# A minibinder against a Pelotomaculum plasmid stabilization protein

The starting design is a helical minibinder of 73 residues that lays its fourth helix across the target, a plasmid stabilization system protein from an unclassified Pelotomaculum.

Target: MGQKKYEVIISDAALNMLDSHIDFLARVNVNAARRTMDEILDNIESLQFNPERFPSYENRFLTDSHYRKMLSAKRYFIIYEISGNNVFVDYIVDCRQDYDWLIIS

Starting design: MDPIEYIIELIKEAKSLKFEPSEIHVPIFYILGIAVRAYENGNEDEARAFLERLSESDQLKIIAYYRLKRRNQ

Predicted complex (target, then binder):
């Protein structure tokens, strides 16, 4: 039985956030930054299949959002939405930040 | 694998890919464009030398971009 394959599309915002996370981690340990980056990218790639497997994300400031969140590398949430045959990765945030507020800005 | 050697391998794999630097105007992609042009002209050693002038975090960002762009092919 075949699986539906989605096209995974990365927003400019998510790319900029990923760049910032890589910069921060590389200042501490480049090898750790590379491993974290690879895990995040692997997780994003996995959204090509069964992207509905991760829970809906409820933002306290948004009443009608369709976001989902996936924990990646023990520290980051990949915030995405599913539309038709596409998965849009909108944000990549540190799970310890107030990302509800970050996302509405 | 060394990030520079990995980037060189990505450039080799993507030799038929079109780069659209105007879509994302970050200094990293200008530098990557110069390295790709050097490789296409047969100057792999020049491409490698140019990439070695980048910071390690910039090298990682290039790798991330290639992985994400390849996925959309």
């Amino acid at each position: 039985m075949g699986q539906k394959k989605y096209e995974v599309i990365i927003s400019d915002a998510a790319l900029n956030m990923l760049d910032s996370h890589i910069d921060f981690l590389a200042r501490v340990n480049v090898n750790a930054a590379r491993r974290t980056m690879d895990e995040i990218l692997d997780n994003i790639e996995s959204l090509q299949f069964n992207p509905e497997r991760f829970p809906s994300y409820e933002n306290r400031f948004l009443t009608d959002s369709h976001y989902r969140k996936m924990l990646s590398a023990k520290r980051y949430f990949i915030i995405y939405e599913i539309s038709g045959n596409n998965v849009f990765v909108d944000y990549i945030v540190d799970c310890r930040q107030d990302y509800d507020w970050l996302i509405i800005s | 694998m060394d990030p520079i050697e990995y980037i060189i391998e990505l450039i080799k794999e993507a030799k038929s890919l079109k780069f659209e630097p105007s879509e994302i105007h970050v200094p990293i992609f200008y530098i990557l464009g110069i390295a790709v042009r050097a490789y296409e002209n047969g100057n792999e050693d020049e491409a490698r030398a140019f990439l070695e002038r980048l910071s390690e975090s910039d090298q990682l960002k290039i790798i991330a971009y290639y992985r994400l762009k390849r996925r959309n092919q």

The binder's L60, I63, A64 and L68 cover a nonpolar stretch formed by the target's I10, I22, A33, M37 and L41. Near the start of the helix, binder E56 touches target V30, while S57 and K61 meet target D23. Farther along, binder R67 pairs with target D38 and D42, and binder R71 with target E45.

All structures here are computed, and the effect of each swap is inferred from how a model judges the interface, with nothing measured. Each trial is compared with the parent, the best design up to that point. Swaps always name binder residues.

## The end of helix 4 and the edge of helix 1

Problem 1. What does R71→L, near the end of helix 4, do to predicted binding?

Solution. The design is predicted to bind better and becomes the parent. Arginine forms a salt bridge with target E45. Leucine gives that up but still lies against E45, adds target V8 and Q48, and hydrogen-bonds to Q48 through the backbone. Binder N72 also gains contact with target E7 and a hydrogen bond to the backbone of V8. A close nonpolar fit beside the target's strand seems worth more than an ion pair that competes with water.

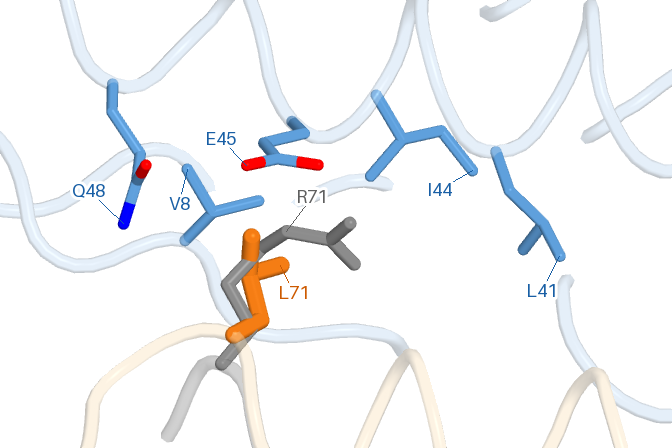
R71→L beside target V8, E45 and Q48, with the old side chain in gray, the new one in orange and target residues in blue. Only one of the repeated predictions is pictured each time, with dashes for its possible hydrogen bonds; some don't hold up in repeat predictions, and the text doesn't count them.

Problem 2. How do I63→L and N72→W, both in helix 4, fare together?

Solution. By the model, binding is far less likely, so the parent stays. Isoleucine rests on target M37, whereas leucine only grazes M37 and R34. Tryptophan lies on target I9 and I10 but loses asparagine's hydrogen bond to the V8 backbone. Binder L68 gains target I44, while Y65 loses target L15 and D19. The new nonpolar contacts apparently cannot repay these losses, though neither swap can be blamed alone.

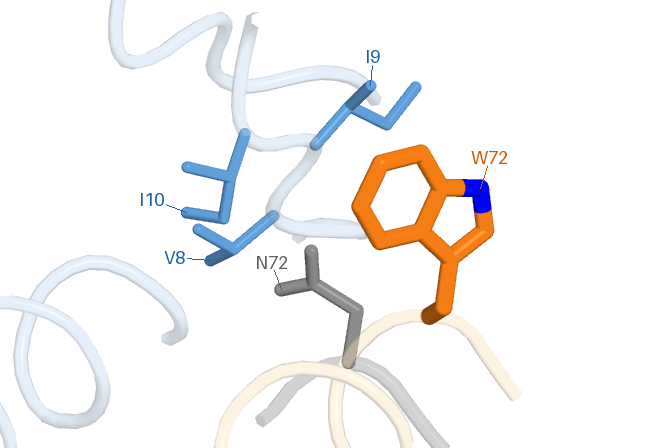
N72→W near target V8, I9 and I10, with the old binder laid onto the new pose.

Problem 3. What follows from Y6→F in helix 1?

Solution. Predicted binding is about the same, and the swap is not kept. Both rings only brush target R34, so the tyrosine hydroxyl probably contributes little.

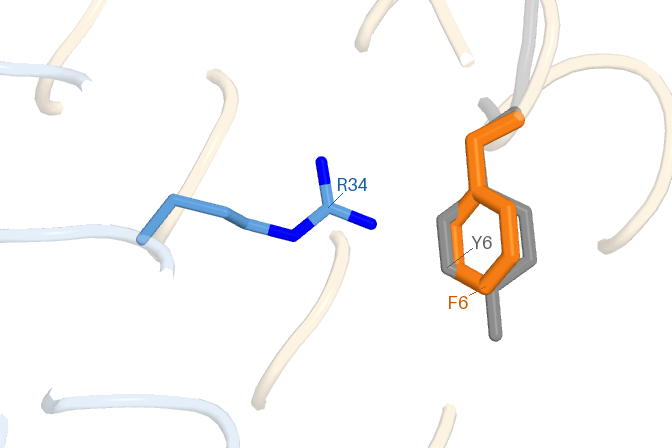
Y6→F next to target R34.

## The first turns of helix 4

Problem 4. How does the design respond to S57→N, early in helix 4?

Solution. It is predicted to bind far worse, and serine stays. Asparagine keeps the hydrogen bond to target D23 and adds contact with A26, but its neighbors rearrange. Binder K61 leaves target I22 and gains a salt bridge with D19, while binder Y65 loses D19. Despite a few other new contacts, the larger side chain seems to disturb how the helix sits.

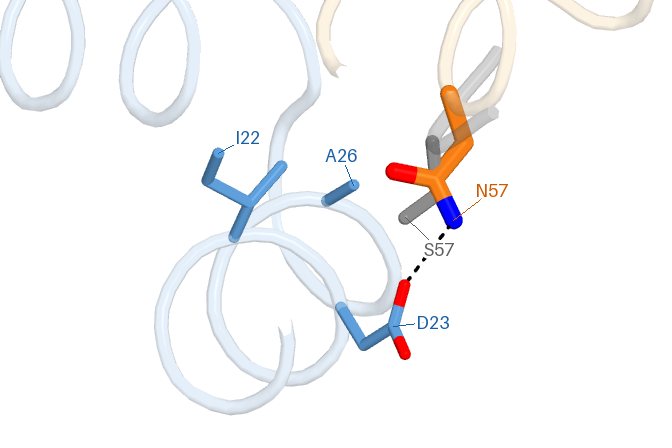
S57→N among target I22, D23 and A26.

Problem 5. What is the effect of L60→A, about a turn farther along?

Solution. The model finds this design far less likely to bind, and it is dropped. Leucine sits among target I22, A33, R34 and M37. With alanine, no reliable bound arrangement emerges. A lone methyl group presumably leaves this largely nonpolar hollow unfilled.

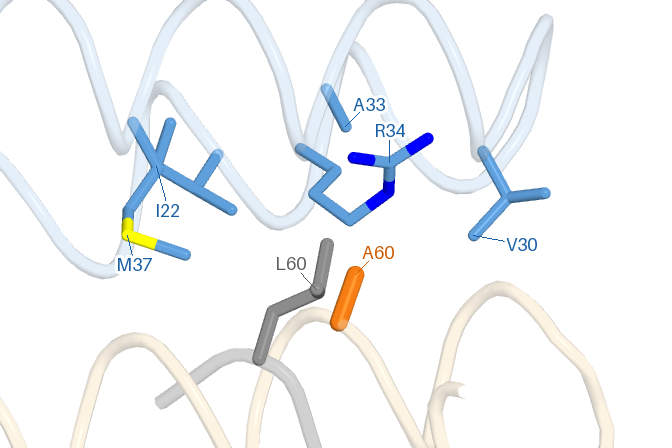
L60→A with target I22, A33, R34 and M37.

Problem 6. What happens when H25→L in a loop joins S57→W, A64→V and N72→Y in helix 4?

Solution. Predicted binding is far worse, and none of the swaps is kept. In the parent, H25 skims target N16 and D19, S57 bonds to D23, A64 sits by L41, and N72 bonds to the V8 backbone. The model cannot place the variant with confidence. Crowding by tryptophan is plausible, but any of these swaps could contribute.

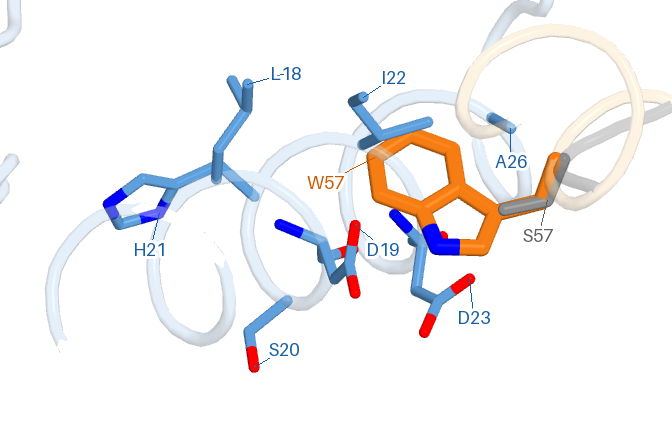
S57→W near target D19, I22, D23 and A26, with the variant laid onto the parent's pose.

Problem 7. How do E56→M and K61→I in helix 4 compare with the parent?

Solution. The pair is predicted to bind worse and is set aside. Methionine touches target V30, as glutamate does. Lysine lies along target D19 and I22 and forms a salt bridge with D23, whereas isoleucine touches L18 and D19. Binder S57 now presses against target I22 and D23, and Y65 no longer rests on D19. A branched nonpolar residue may suit this acidic edge poorly, but the swaps are not tested separately.

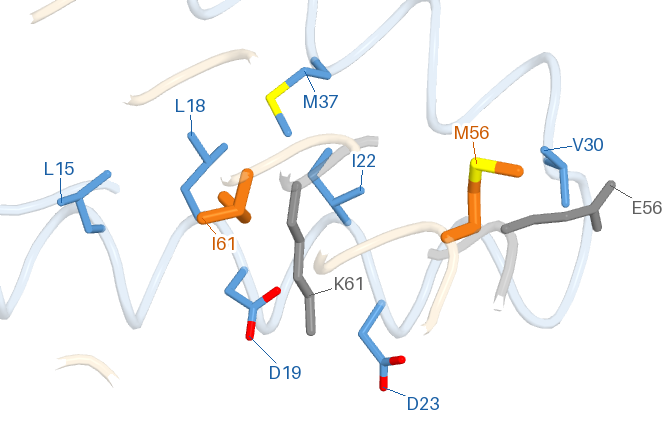
K61→I and E56→M with target L18, D19, I22, D23 and V30.

## The side facing target D19 and D23

Problem 8. What comes of H25→N in the loop together with Y65→R in helix 4?

Solution. Binding becomes more likely by the model, and both swaps enter the parent. Tyrosine touches target L15 and hydrogen-bonds to D19. Arginine keeps L15 and makes a salt bridge with D19, a natural use of its long stem and charged tip. Asparagine gives up histidine's faint contacts, and binder M1 gains a backbone hydrogen bond to target R34. The salt bridge is an appealing explanation, though the gain belongs to the pair.

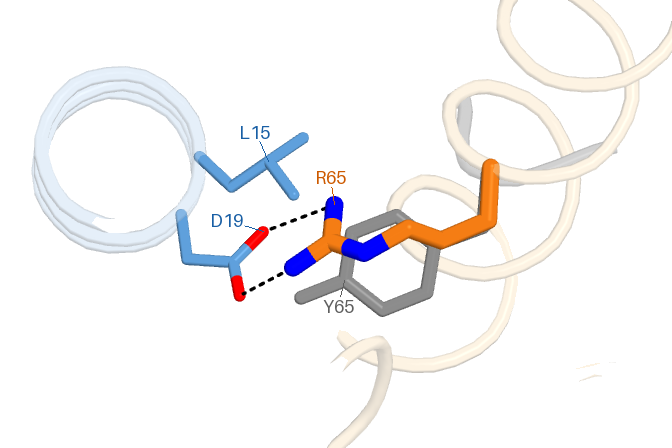
Y65→R beside target L15 and D19.

Problem 9. Where does S57→L leave the design?

Solution. It is predicted to bind worse, so the parent stands. Leucine trades serine's hydrogen bond to target D23 for contact with I22 and D23, and binder L60 and K61 both lose I22. As with asparagine, extra bulk here appears to cost the neighbors their contacts.

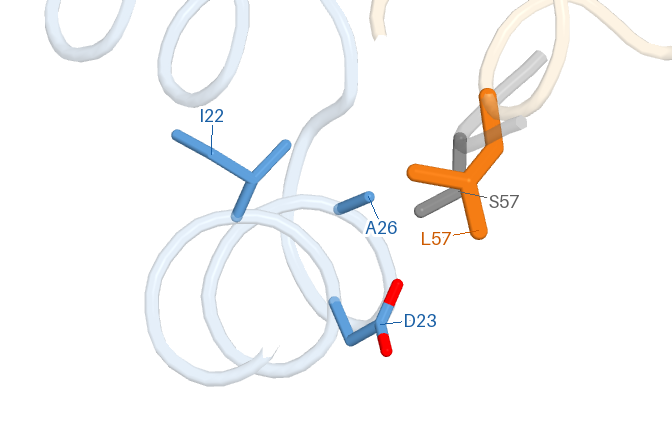
S57→L against target I22, D23 and A26.

Problem 10. What about S57→A at the same position?

Solution. The model sees about the same chance of binding, and serine is retained. Alanine cannot hydrogen-bond to target D23 and only lightly touches I22, D23 and A26. Taken with asparagine, which keeps the bond yet fares far worse, this suggests that small size matters more than the bond.

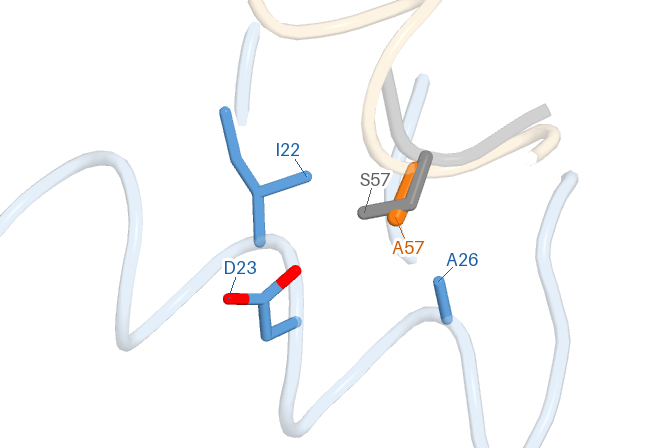
S57→A near target I22, D23 and A26.

## The rim and the middle of the interface

Problem 11. What is the combined effect of P3→T, F29→L, D45→E and E56→D, one in each helix?

Solution. The design is predicted to bind better, and all four swaps are carried forward. Binder position 3 grazes target R34 before and after, position 56 stays on target V30, and binder positions 29 and 45 have no lasting contact with the target. The contacts do not explain the gain.

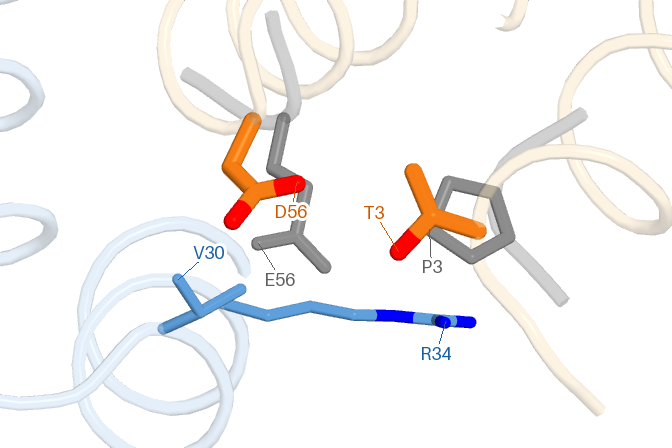
E56→D and P3→T with target V30 and R34.

Problem 12. How does S57→A fare in this new parent?

Solution. Again predicted binding hardly moves, and serine stays. The hydrogen bond to target D23 gives way to faint contact with I22, D23 and A26, supporting the view that the bond is dispensable.

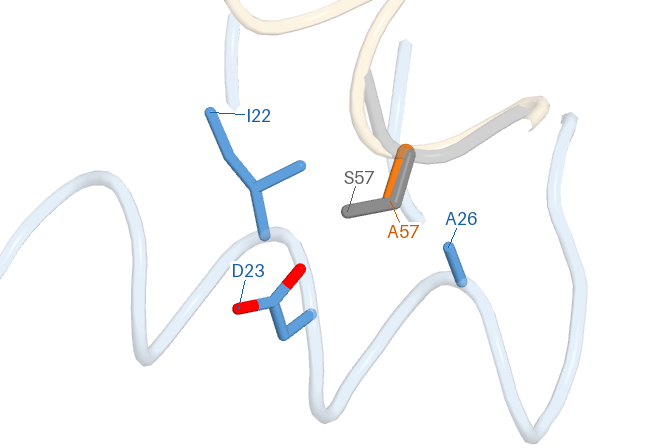
S57→A in the new parent, beside target I22, D23 and A26.

Problem 13. What does A64→F do in the middle of helix 4?

Solution. It makes binding less likely by the model and is discarded. Alanine touches target L41, and phenylalanine reaches L18 and I22 as well, but binder L71 no longer rests on target Q48. The ring may prop the helix away from the target, so that added contacts in the middle come at the expense of the end.

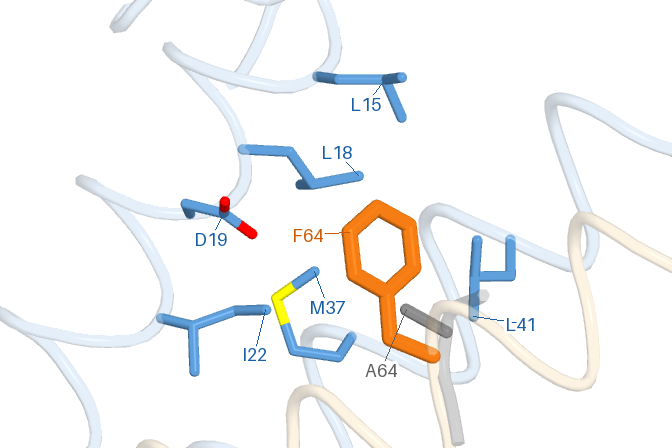
A64→F among target L18, I22, M37 and L41.

Problem 14. How does E23→G, in a binder loop, affect the prediction?

Solution. The design is predicted to bind better, and glycine joins the parent. The glutamate only brushes target L15, and glycine makes no regular contact. Binder D58 also ceases to sit close to the like charge of target D23. Less repulsion from an acidic surface, or a more relaxed loop, could help, but the contacts do not settle it.

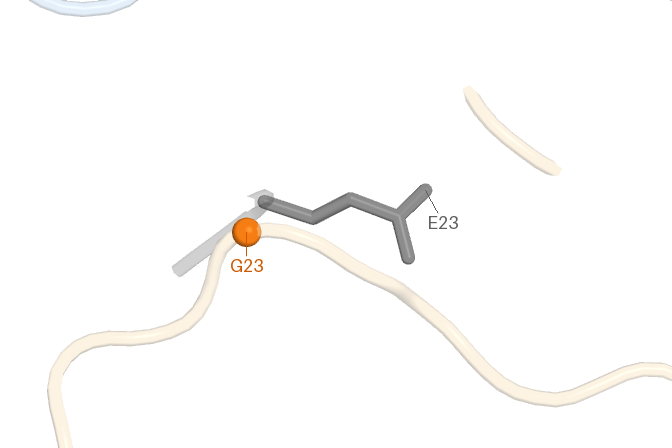
E23→G, with no target residue near enough to be drawn.

Problem 15. What results from D2→E near the binder's start, combined with L71→R?

Solution. Predicted binding worsens, and the parent is unchanged. Either acid at position 2 only skims target R34. Arginine keeps contact with target E45 and the backbone bond to Q48, but loses leucine's fit against V8 and Q48 and forms no salt bridge. Binder N72 also leaves target E7. Although the swaps come together, the result agrees with trial 1, where leucine alone is favored over arginine.

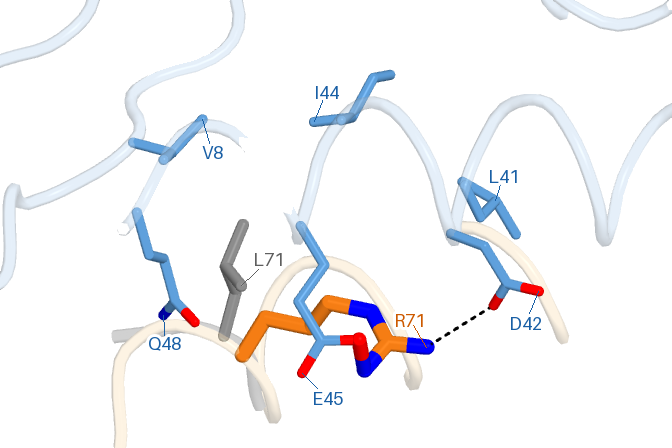
L71→R near target V8, E45 and Q48.

## The face around target I22 and V30

Problem 16. What does D56→E do at the start of helix 4?

Solution. The design is about as likely to bind as the parent, by the model, and aspartate remains. Both side chains touch target V30, and binder D58 returns close to target D23. This suggests that position 56 is not the main source of the gain in trial 11, and that the D58 repulsion alone does not explain trial 14.

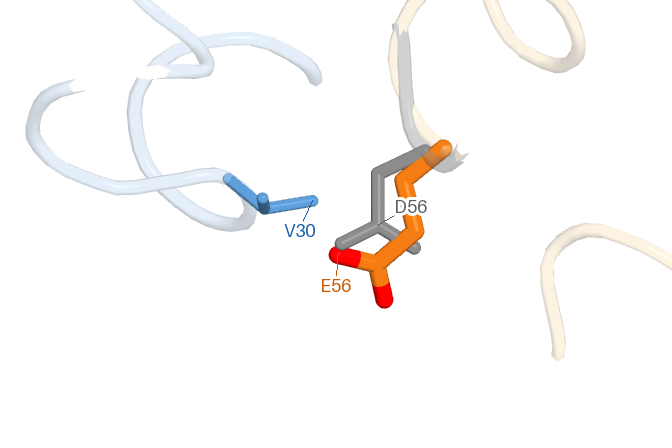
D56→E beside target V30.

Problem 17. How does L60→F compare with the parent?

Solution. The two are predicted to bind about equally, so leucine is kept. Phenylalanine retains target I22, A33, R34 and M37 and adds V30, while binder K61 loses I22. The hollow seems to accept either large nonpolar side chain, without rewarding the extra size.

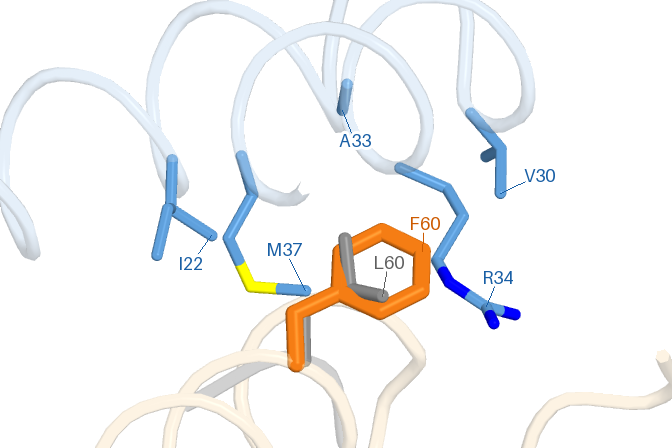
L60→F among target I22, V30, A33, R34 and M37.

Problem 18. What is the outcome of K61→Y, one residue along?

Solution. Predicted binding is essentially unchanged, and lysine stays. Tyrosine keeps contact with target D19 but loses I22 and the salt bridge to D23. That bridge therefore looks optional, and its loss is an unconvincing sole explanation for trial 7.

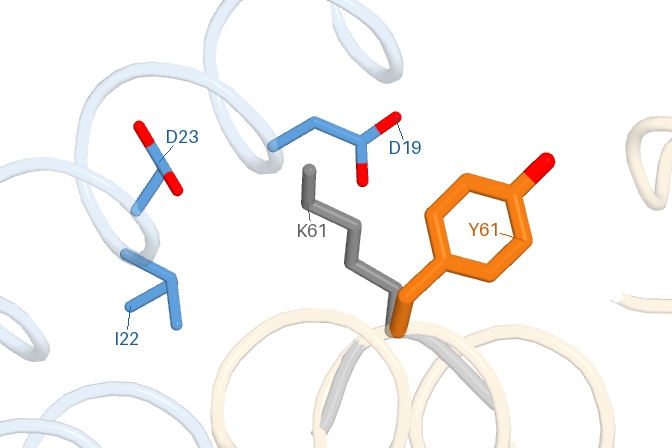
K61→Y near target D19, I22 and D23.

Problem 19. How does Y6→M in helix 1 fare with D56→I, L60→N and R70→S in helix 4?

Solution. The model rates binding far less likely, and the swaps are dropped. Positions 6 and 56 keep target R34 and V30, and serine loses arginine's slight touch on target E45. Of leucine's partners, asparagine keeps only target M37. Binder M1 loses its bond to target R34, and D58 again nears target D23. A polar group in the nonpolar hollow is the likeliest cause, consistent with trials 5 and 17, but it is not isolated.

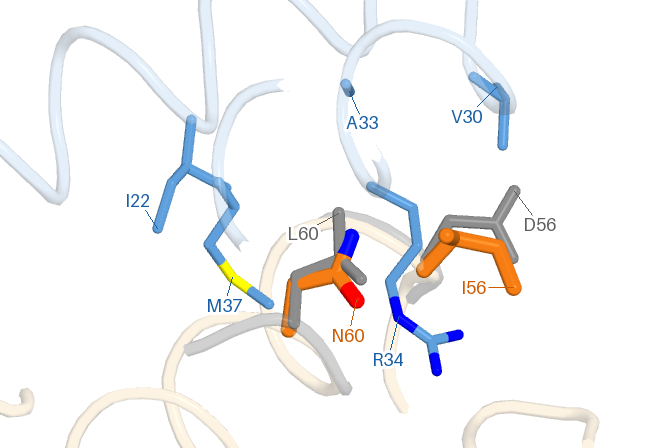
L60→N and D56→I with target I22, V30, A33, R34 and M37.

## The whole interface

The best design comes from trial 14 and carries P3→T, E23→G, H25→N, F29→L, D45→E, E56→D, Y65→R and R71→L. It is predicted to bind far better than the start, and the model is confident in its interface.

Final design: MDTIEYIIELIKEAKSLKFEPSGINVPILYILGIAVRAYENGNEEEARAFLERLSDSDQLKIIARYRLKRLNQ

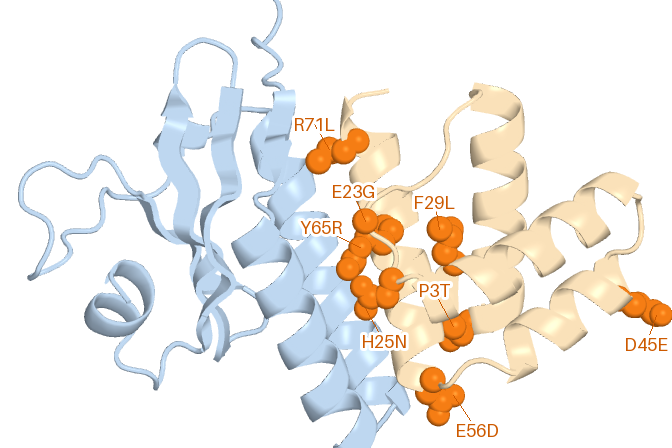
The final complex, with the target in pale blue, the binder in pale orange and side chains that differ from the start as orange spheres.

The predictions favor a closely seated helix 4 with a large nonpolar side chain, leucine or phenylalanine, at binder position 60, among target I22, A33, R34 and M37. Binder I63 and L68 extend this nonpolar face over target M37, L41 and I10. At position 71, leucine against target V8 and Q48 is preferred to arginine, with binder N72 beside it bonding to the strand's backbone. Position 57 does best with serine or alanine, and position 64 with alanine.

Around this core, the favored design meets the target's acids with positive charges: binder R65 with target D19, and R67 with D38, D42 and E45, though neither is tested alone. Binder K61 pairs with target D23, but tyrosine does about as well. At the rim, binder M1, T3 and Y6 meet target R34, and glycine is preferred to glutamate at binder position 23.

The predictions argue against a small or polar residue at 60, anything larger than serine at 57, and an aromatic ring at 64. They also caution against combining I63→L with N72→W, and against bulk that adds contacts locally while its neighbors lose theirs.